The target is a portion of clathrin heavy chain from the plant Kingdonia uniflora. Clathrin forms the coat of many transport vesicles.

Target sequence: MQNCKLIDLVVSSTTLAESKSRGQVVAAFKGFMAPDLPHKLIELLEKIVFQNPTFSGSFDLETLLLVTTFKVDVSRVMDYINRLDNFDGSDFGEIAVKAQLYEEALAVFKKFNLNVQAVNVLLYNIQSIKRVVKFAFLVEEDAVWSLLANAQHEAGMVDDAIELFMRLKPA

The site is a mostly helical surface, where nonpolar side chains such as F29, F32, M33, L61, L64 and F92 lie among charged ones such as R22, D60 and D91. The binder is a nanobody of 114 residues, numbered sequentially along the chain and not by an antibody scheme.

Starting nanobody: QVQLQESGGGLVQAGGSLRLSCAASGSISRIVYWGWYRQAPGKQREFVAISLAGLTEYAGSVKGRFTISRDNAKNTVYLQMNSLEPEDTAVYYCNVLVGPQEYWGQGTQVTVSA

Folding the sequences together gives this model.
């Protein structure tokens, strides 16, 4: 049986271990809406997402795990960003920015090839022109080069801005 | 922004049926889960049903009597409530996670008379 629902009609000869597992899942769903035991919710979702093949790659459960982690234990956010692939990068990148988790936002934007958004975080939140230039050479997108040139010009680095503009001009 | 519109509540005699609806509109990206909760006077809001990741879950007190279903084309969730009992009297709330953002309906009153 690939999908075992706690209170579904398919549960007709339940073992004690299966009954406890269903009780934990019910408690986890109830706990998501009530912040009484938030770390146990994260632990359960982590087990479901990473250890249960039935739910492997579930966009919905990975999203729920990340949402919960942002609300409850931000120290785990970077780990889950690195381990998860099935969530919306634009949504979670912006949540990370709003939470002032700028390295996490950058990691999300890079993971999903949202390179303009990654550059904006580097420019205006992390505020590292050096890292922007390194990143821009790596991805070589015109929109990124245009943003970098404007930012270097505004920062008073005219020679660098001119050099970047010359790189963006077509032959 | 997402707006939720609940409907289908009302007064019904014990043993009767009602079907609640909750329609989402606005900037709707991926709907991660739909949920139904209820709150009786003087009590805490309690879980009724959820549709998540291809699974449905119900509170023990409503299992076998209530059915959650969804119409993805209409961005609408339903709660079919059969064999209603006076203890089911409450304000019913729909709850949805759209992307990373949680939304709640304003609630619809269900009253079950003896």

At the outset, the binder's CDR1 uses R30, V32 and Y33 to meet the target's F32 and the stretch from F59 to L64. CDR2 places L52 and A53 against target L61, while CDR3 reaches target F92 with P100 and pairs E102 with target K71. Framework residues Y37 and W104 rest on target M33.

All structures and effects here are computed, by comparing predicted interfaces, and none is measured. Each round changes the reference, meaning the best design so far, and is judged against it. Changes are always to the binder.

Round 1 combines R30K in CDR1 with G99A in CDR3, and predicted affinity falls sharply. In the reference, R30 lies against target F59 and forms a salt bridge with D60, while G99 just brushes target T63 and D91. The variant cannot be placed on the target with confidence. Lysine keeps the charge but lacks arginine's flat guanidinium group, and alanine restricts a backbone that glycine leaves free. Either could be responsible.

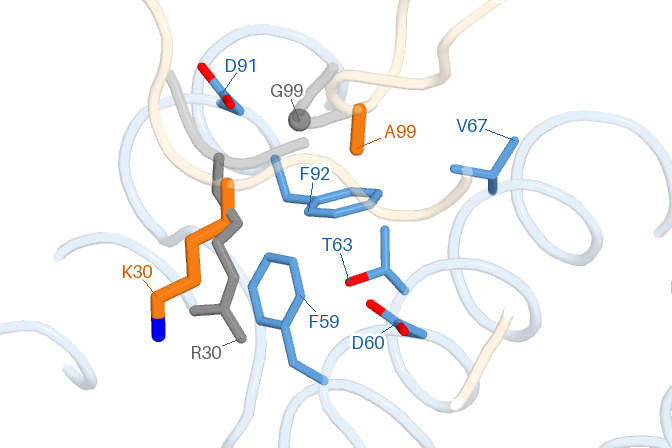
R30K and G99A near target F59, D60, T63 and D91, with old side chains in gray, new ones in orange and target residues in blue. Each close-up shows one of several predicted models, with close polar atoms joined by dashes; the text counts only contacts that most of the models share.

In round 2, E57R in CDR2 gives a poorer predicted binder. The glutamate only grazes target V26, and with arginine the pose becomes uncertain. So light a contact explains little, but the target carries the basic R22 and K30 along this stretch, which may make a positive charge unwelcome.

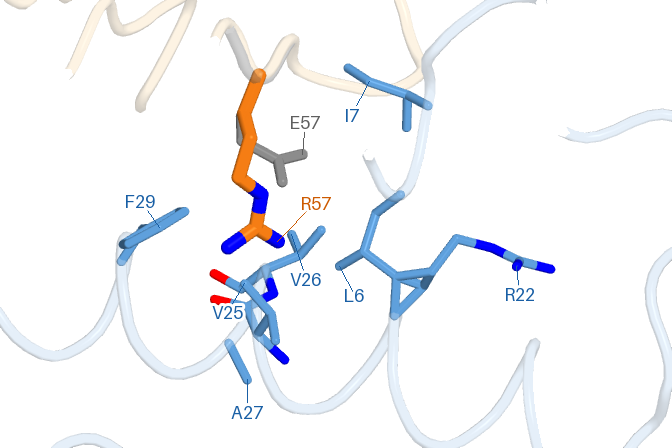
E57R laid onto the reference pose, near target R22, V25, V26 and F29.

Round 3 tries L55K, also in CDR2, and predicted binding is greatly reduced. The binder's leucine makes only slight contact with the target's F55, yet the lysine variant has no dependable pose. A charged tip may be a poor substitute for a branched, nonpolar side chain here.

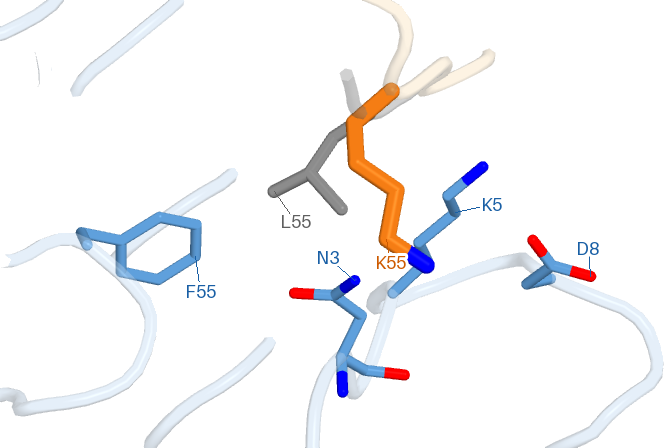
L55K laid onto the reference pose, near target K5, D8 and F55.

With Y33R and P100G together in round 4, predicted affinity is much lower. The binder's Y33 packs against target F32 and L64, and its P100 against D91, F92 and I95. No convincing complex is found for the variant. One change brings charge to a nonpolar patch and the other removes a packing side chain while loosening CDR3, so both are plausible causes.

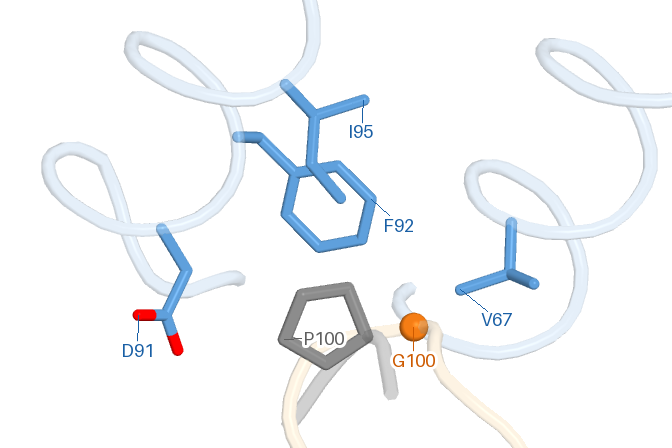
P100G laid onto the reference pose, near target V67, D91, F92 and I95.

Round 5 makes the single change P100V, and predicted affinity rises. Valine keeps proline's contacts with target D91, F92 and I95 and also reaches V67. Its branched side chain probably fills this largely nonpolar patch more completely than the proline ring. P100V is carried forward in the new reference, where binder L55 is modelled against target R22 and F55, and E57 against V26.

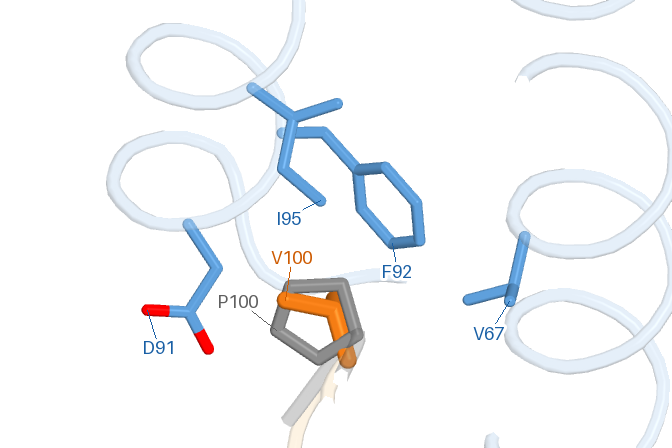
P100V among target V67, D91, F92 and I95.

Round 6 shortens a CDR2 side chain with L52V, and predicted binding is reduced. Leucine packs against both F29 and L61 of the target. Valine makes only a glancing contact with V25, and the nanobody shifts. The inference is that this position needs enough length to reach both F29 and L61, so being nonpolar is not sufficient.

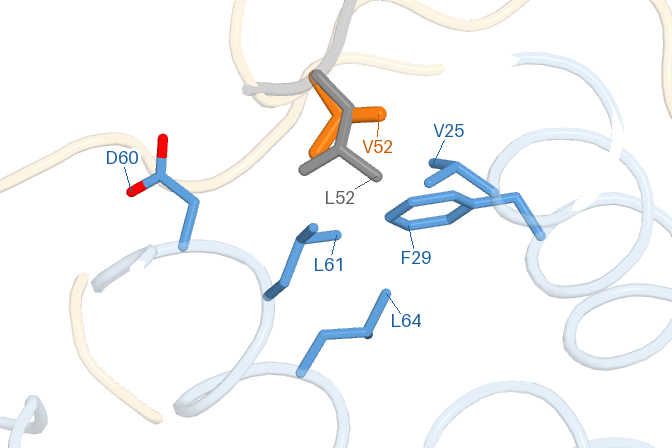
L52V near target V25, F29, L61 and L64.

Round 7 pairs L52V with E57D, and the result is a much poorer predicted binder. In a shifted pose, V52 keeps target F29 but loses L61, while D57 stays on V26 and gains a salt bridge with target K30. Binder V32 and Y33 pick up target F29, and Y33 also meets F32, but Y33 leaves L64 and binder L55 leaves target F55.

The drop exceeds that of L52V alone, which suggests that the shorter acid adds a cost in this setting. Notice that a new salt bridge need not make up for packing lost elsewhere.

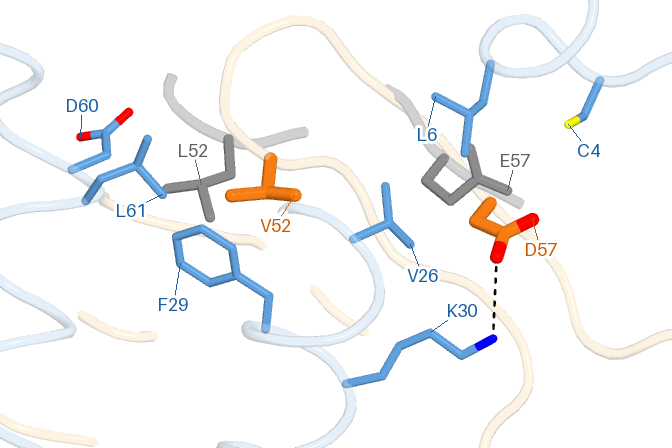
L52V and E57D near target V26, F29, K30 and L61.

Round 8 introduces L55Y in CDR2 and L97W in CDR3, and predicted affinity drops steeply. The binder's L55 lies against target R22 and F55, and L97 lightly touches L64. With aromatic rings at both positions, the binding mode is unresolved. Crowding is a reasonable guess, though this pair cannot show where it arises.

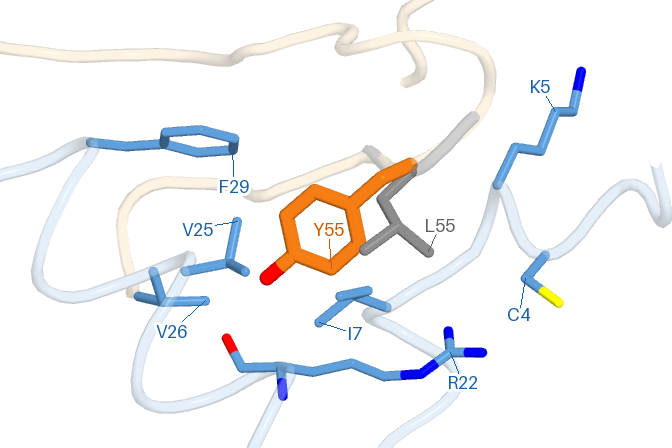
L55Y laid onto the reference pose, near target I7, R22, V25 and V26.

For A53R with Y58L in round 9, both in CDR2, predicted affinity is far lower. The small A53 sits against target L61, whereas Y58 has no consistent target contact. The variant lacks a trustworthy pose. Arginine may be too long and polar to lie against L61, but losing the tyrosine could also disturb the nanobody itself.

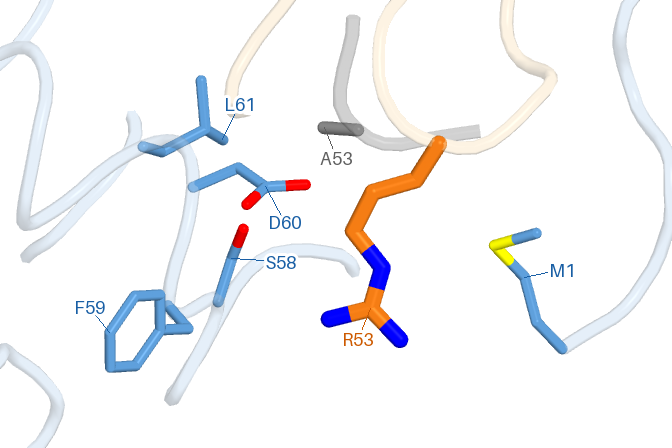
A53R laid onto the reference pose, near target S58, F59, D60 and L61.

Round 10 joins Y33W in CDR1 to G54P in CDR2, and predicted binding is strongly reduced. Y33 rests on target L64 in the reference, and G54 makes no lasting contact. The variant's position on the target is uncertain. Tryptophan may need more room than the patch offers, or proline may forbid a backbone shape that glycine allows.

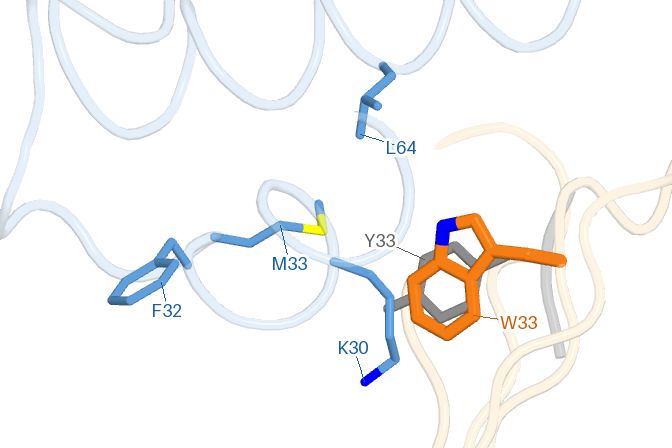
Y33W near target K30, F32, M33 and L64.

Round 11 takes L55Y by itself, and this is a far poorer predicted binder. Leucine's packing against target R22 and F55 again gives way to an unreliable pose. The tyrosine is therefore enough to produce a loss like that of round 8, which leaves the effect of L97W unknown. Taken with L55K, this suggests that position 55 prefers a compact aliphatic side chain.

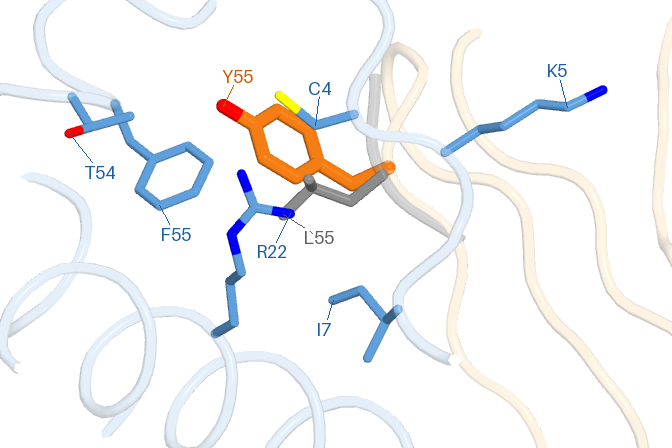
L55Y laid onto the reference pose, near target K5, I7, R22 and F55.

When round 12 combines V32R in CDR1 with T56V in CDR2, predicted affinity falls a long way. The binder's V32 packs against target D60 and T63, while T56 has no stable contact. No pose emerges clearly for the variant. An arginine beside D60 looks attractive on paper, but it may not fit where a valine does. The loss of the threonine hydroxyl could contribute as well.

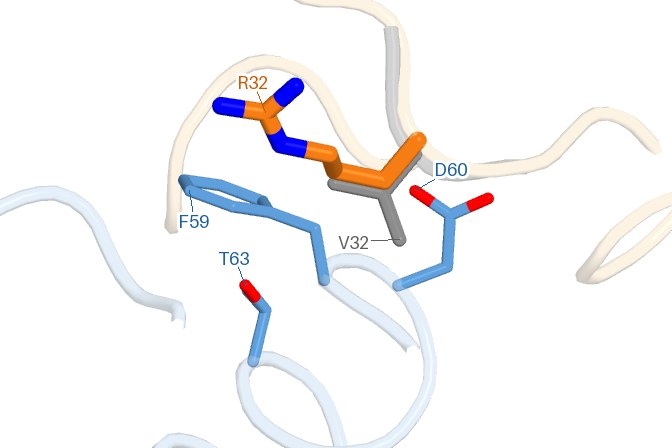
V32R near target F59, D60 and T63.

In round 13 the change is G54K, and predicted affinity is lower. Neither glycine nor lysine holds a steady contact with the target, although the pose moves. Contacts do not explain this result. Glycine may help CDR2 turn, an idea that also fits the G54P variant.

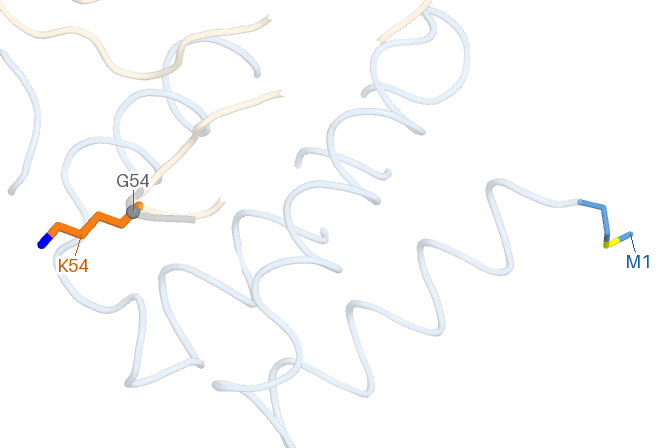
G54K near target M1.

Round 14 tests L97N in CDR3, and predicted binding is much reduced. Leucine only skims target L64, yet the asparagine variant cannot be confidently positioned. Perhaps leucine's size and nonpolar surface support the loop or shield the edge of the interface. A light contact does not mean a position is free to vary.

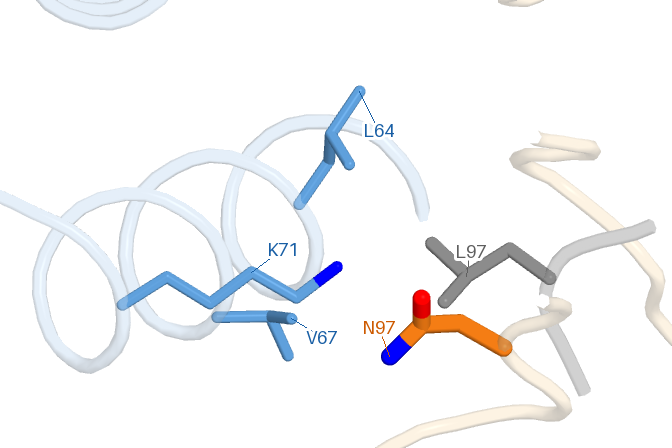
L97N near target L64, V67 and K71.

Round 15 changes neighbors in CDR2, L55P and T56I, and predicted affinity falls heavily. L55 contacts target R22 and F55 in the reference, T56 has no regular partner, and the variant has no well-defined pose. Proline shortens the side chain's reach and constrains the backbone, while isoleucine replaces a polar group with bulk. Their effects cannot be separated.

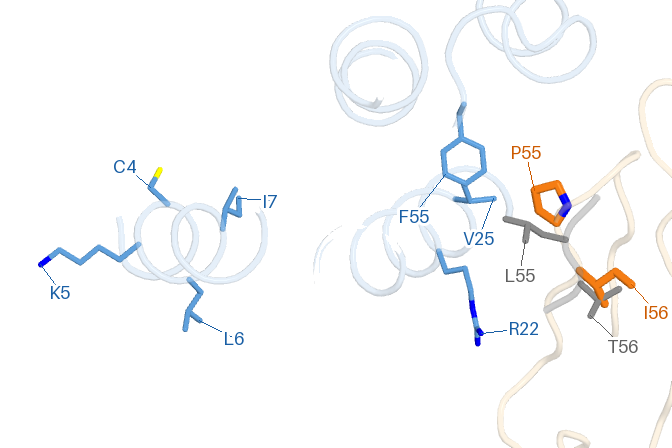
L55P and T56I near target K5, I7, R22 and F55.

T56A, in round 16, yields a poorer predicted binder. Threonine has no persistent target contact, whereas alanine brushes target R22 in a shifted pose, and binder L55 gains packing against V25. These gains do not account for a loss. Every replacement tried at 56 removes the hydroxyl, so that group may help to shape CDR2.

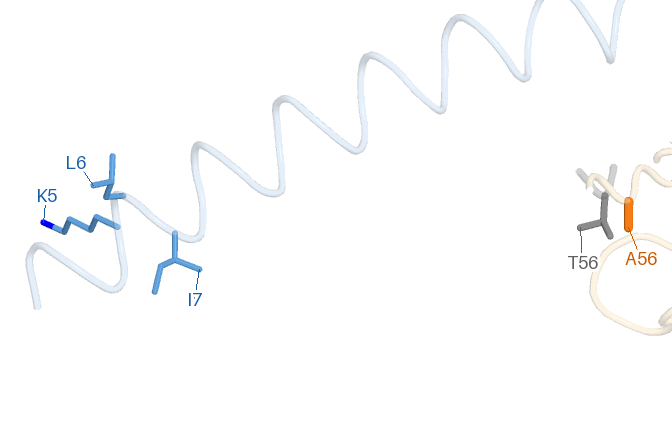
T56A near target K5, L6 and I7.

Round 17 trims CDR1 with I31A, and predicted affinity is markedly lower. Isoleucine has only a marginal contact with target D60, but without it the pose is no longer reliable. Its role is probably internal, bracing the loop that presents the binder's R30, V32 and Y33.

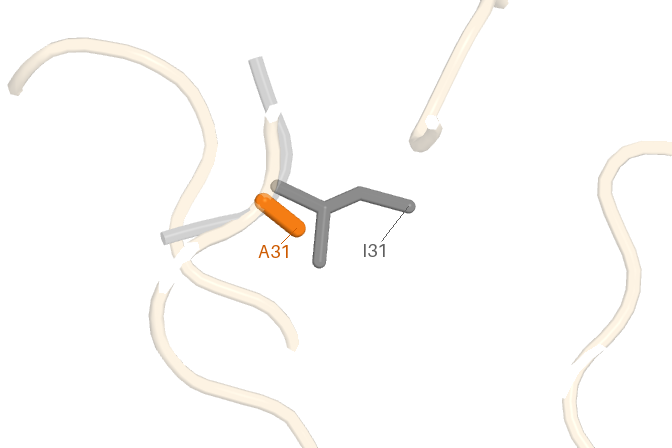
I31A, with no target residue close enough to be drawn.

Round 18 combines I50F and L55I in CDR2, and predicted binding is greatly improved. I50 has no steady target contact, but phenylalanine reaches V26 and F29. Isoleucine at 55 keeps target R22 and exchanges F55 for V25. As the pose shifts, binder Y33 gains target F29 and F32 and L52 gains V25, while the salt bridge from E102 to target K71 is lost.

The likely explanation is a more continuous nonpolar contact around target V25, V26 and F29, worth more than the lost charge pair. Neither change is tested alone, so the credit belongs to both together, and both are carried forward.

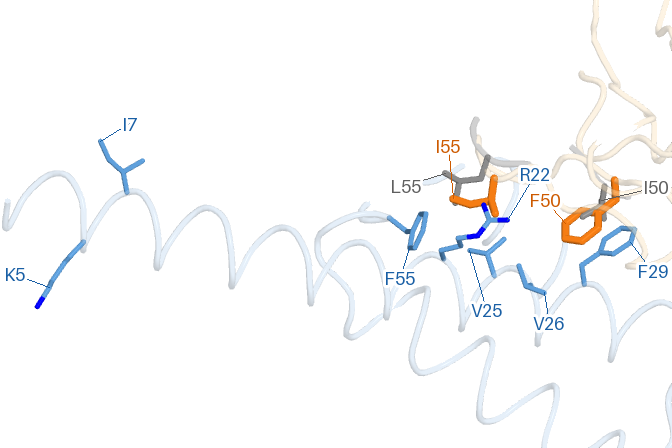
I50F and L55I near target R22, V25, V26, F29 and F55.

This is the best design overall. It carries I50F, L55I and P100V, its modelled interface is confident, and its predicted affinity is far higher than that of the starting nanobody.

Final nanobody: QVQLQESGGGLVQAGGSLRLSCAASGSISRIVYWGWYRQAPGKQREFVAFSLAGITEYAGSVKGRFTISRDNAKNTVYLQMNSLEPEDTAVYYCNVLVGVQEYWGQGTQVTVSA

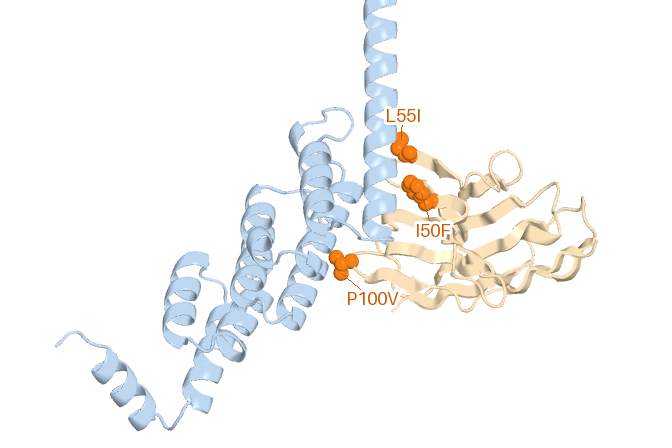
The whole final complex, with the target in pale blue, the binder in pale orange and the side chains that differ from the start as orange spheres.

For this target, the predictions favor well-fitted nonpolar packing centered on its V25, V26 and F29. In the binder, that means an aromatic ring at 50 together with a branched aliphatic side chain at 55, and leucine's reach at 52 to span target F29 and L61. Binder Y33 covers target F29, F32, M33 and L64, with Y37 and W104 also on M33. At 100, valine is favored over proline for the patch formed by target V67, D91, F92 and I95.

Polar contacts border this packing. Binder R30 pairs with target D60, while target R22 forms a salt bridge with E57 and a hydrogen bond with the backbone of T56. Binder V32 and A53 make close contacts with small side chains, though they are only ever changed alongside other residues. The predictions also favor keeping I31, G54, T56 and L97, which may matter more for loop shape than for direct contact.

The changes to avoid, by these predictions, are a positive charge at 54, 55 or 57, tyrosine at 55, a shorter side chain at 31, 52 or 56, and asparagine at 97. In these models, snug packing appears to count for more than an extra salt bridge.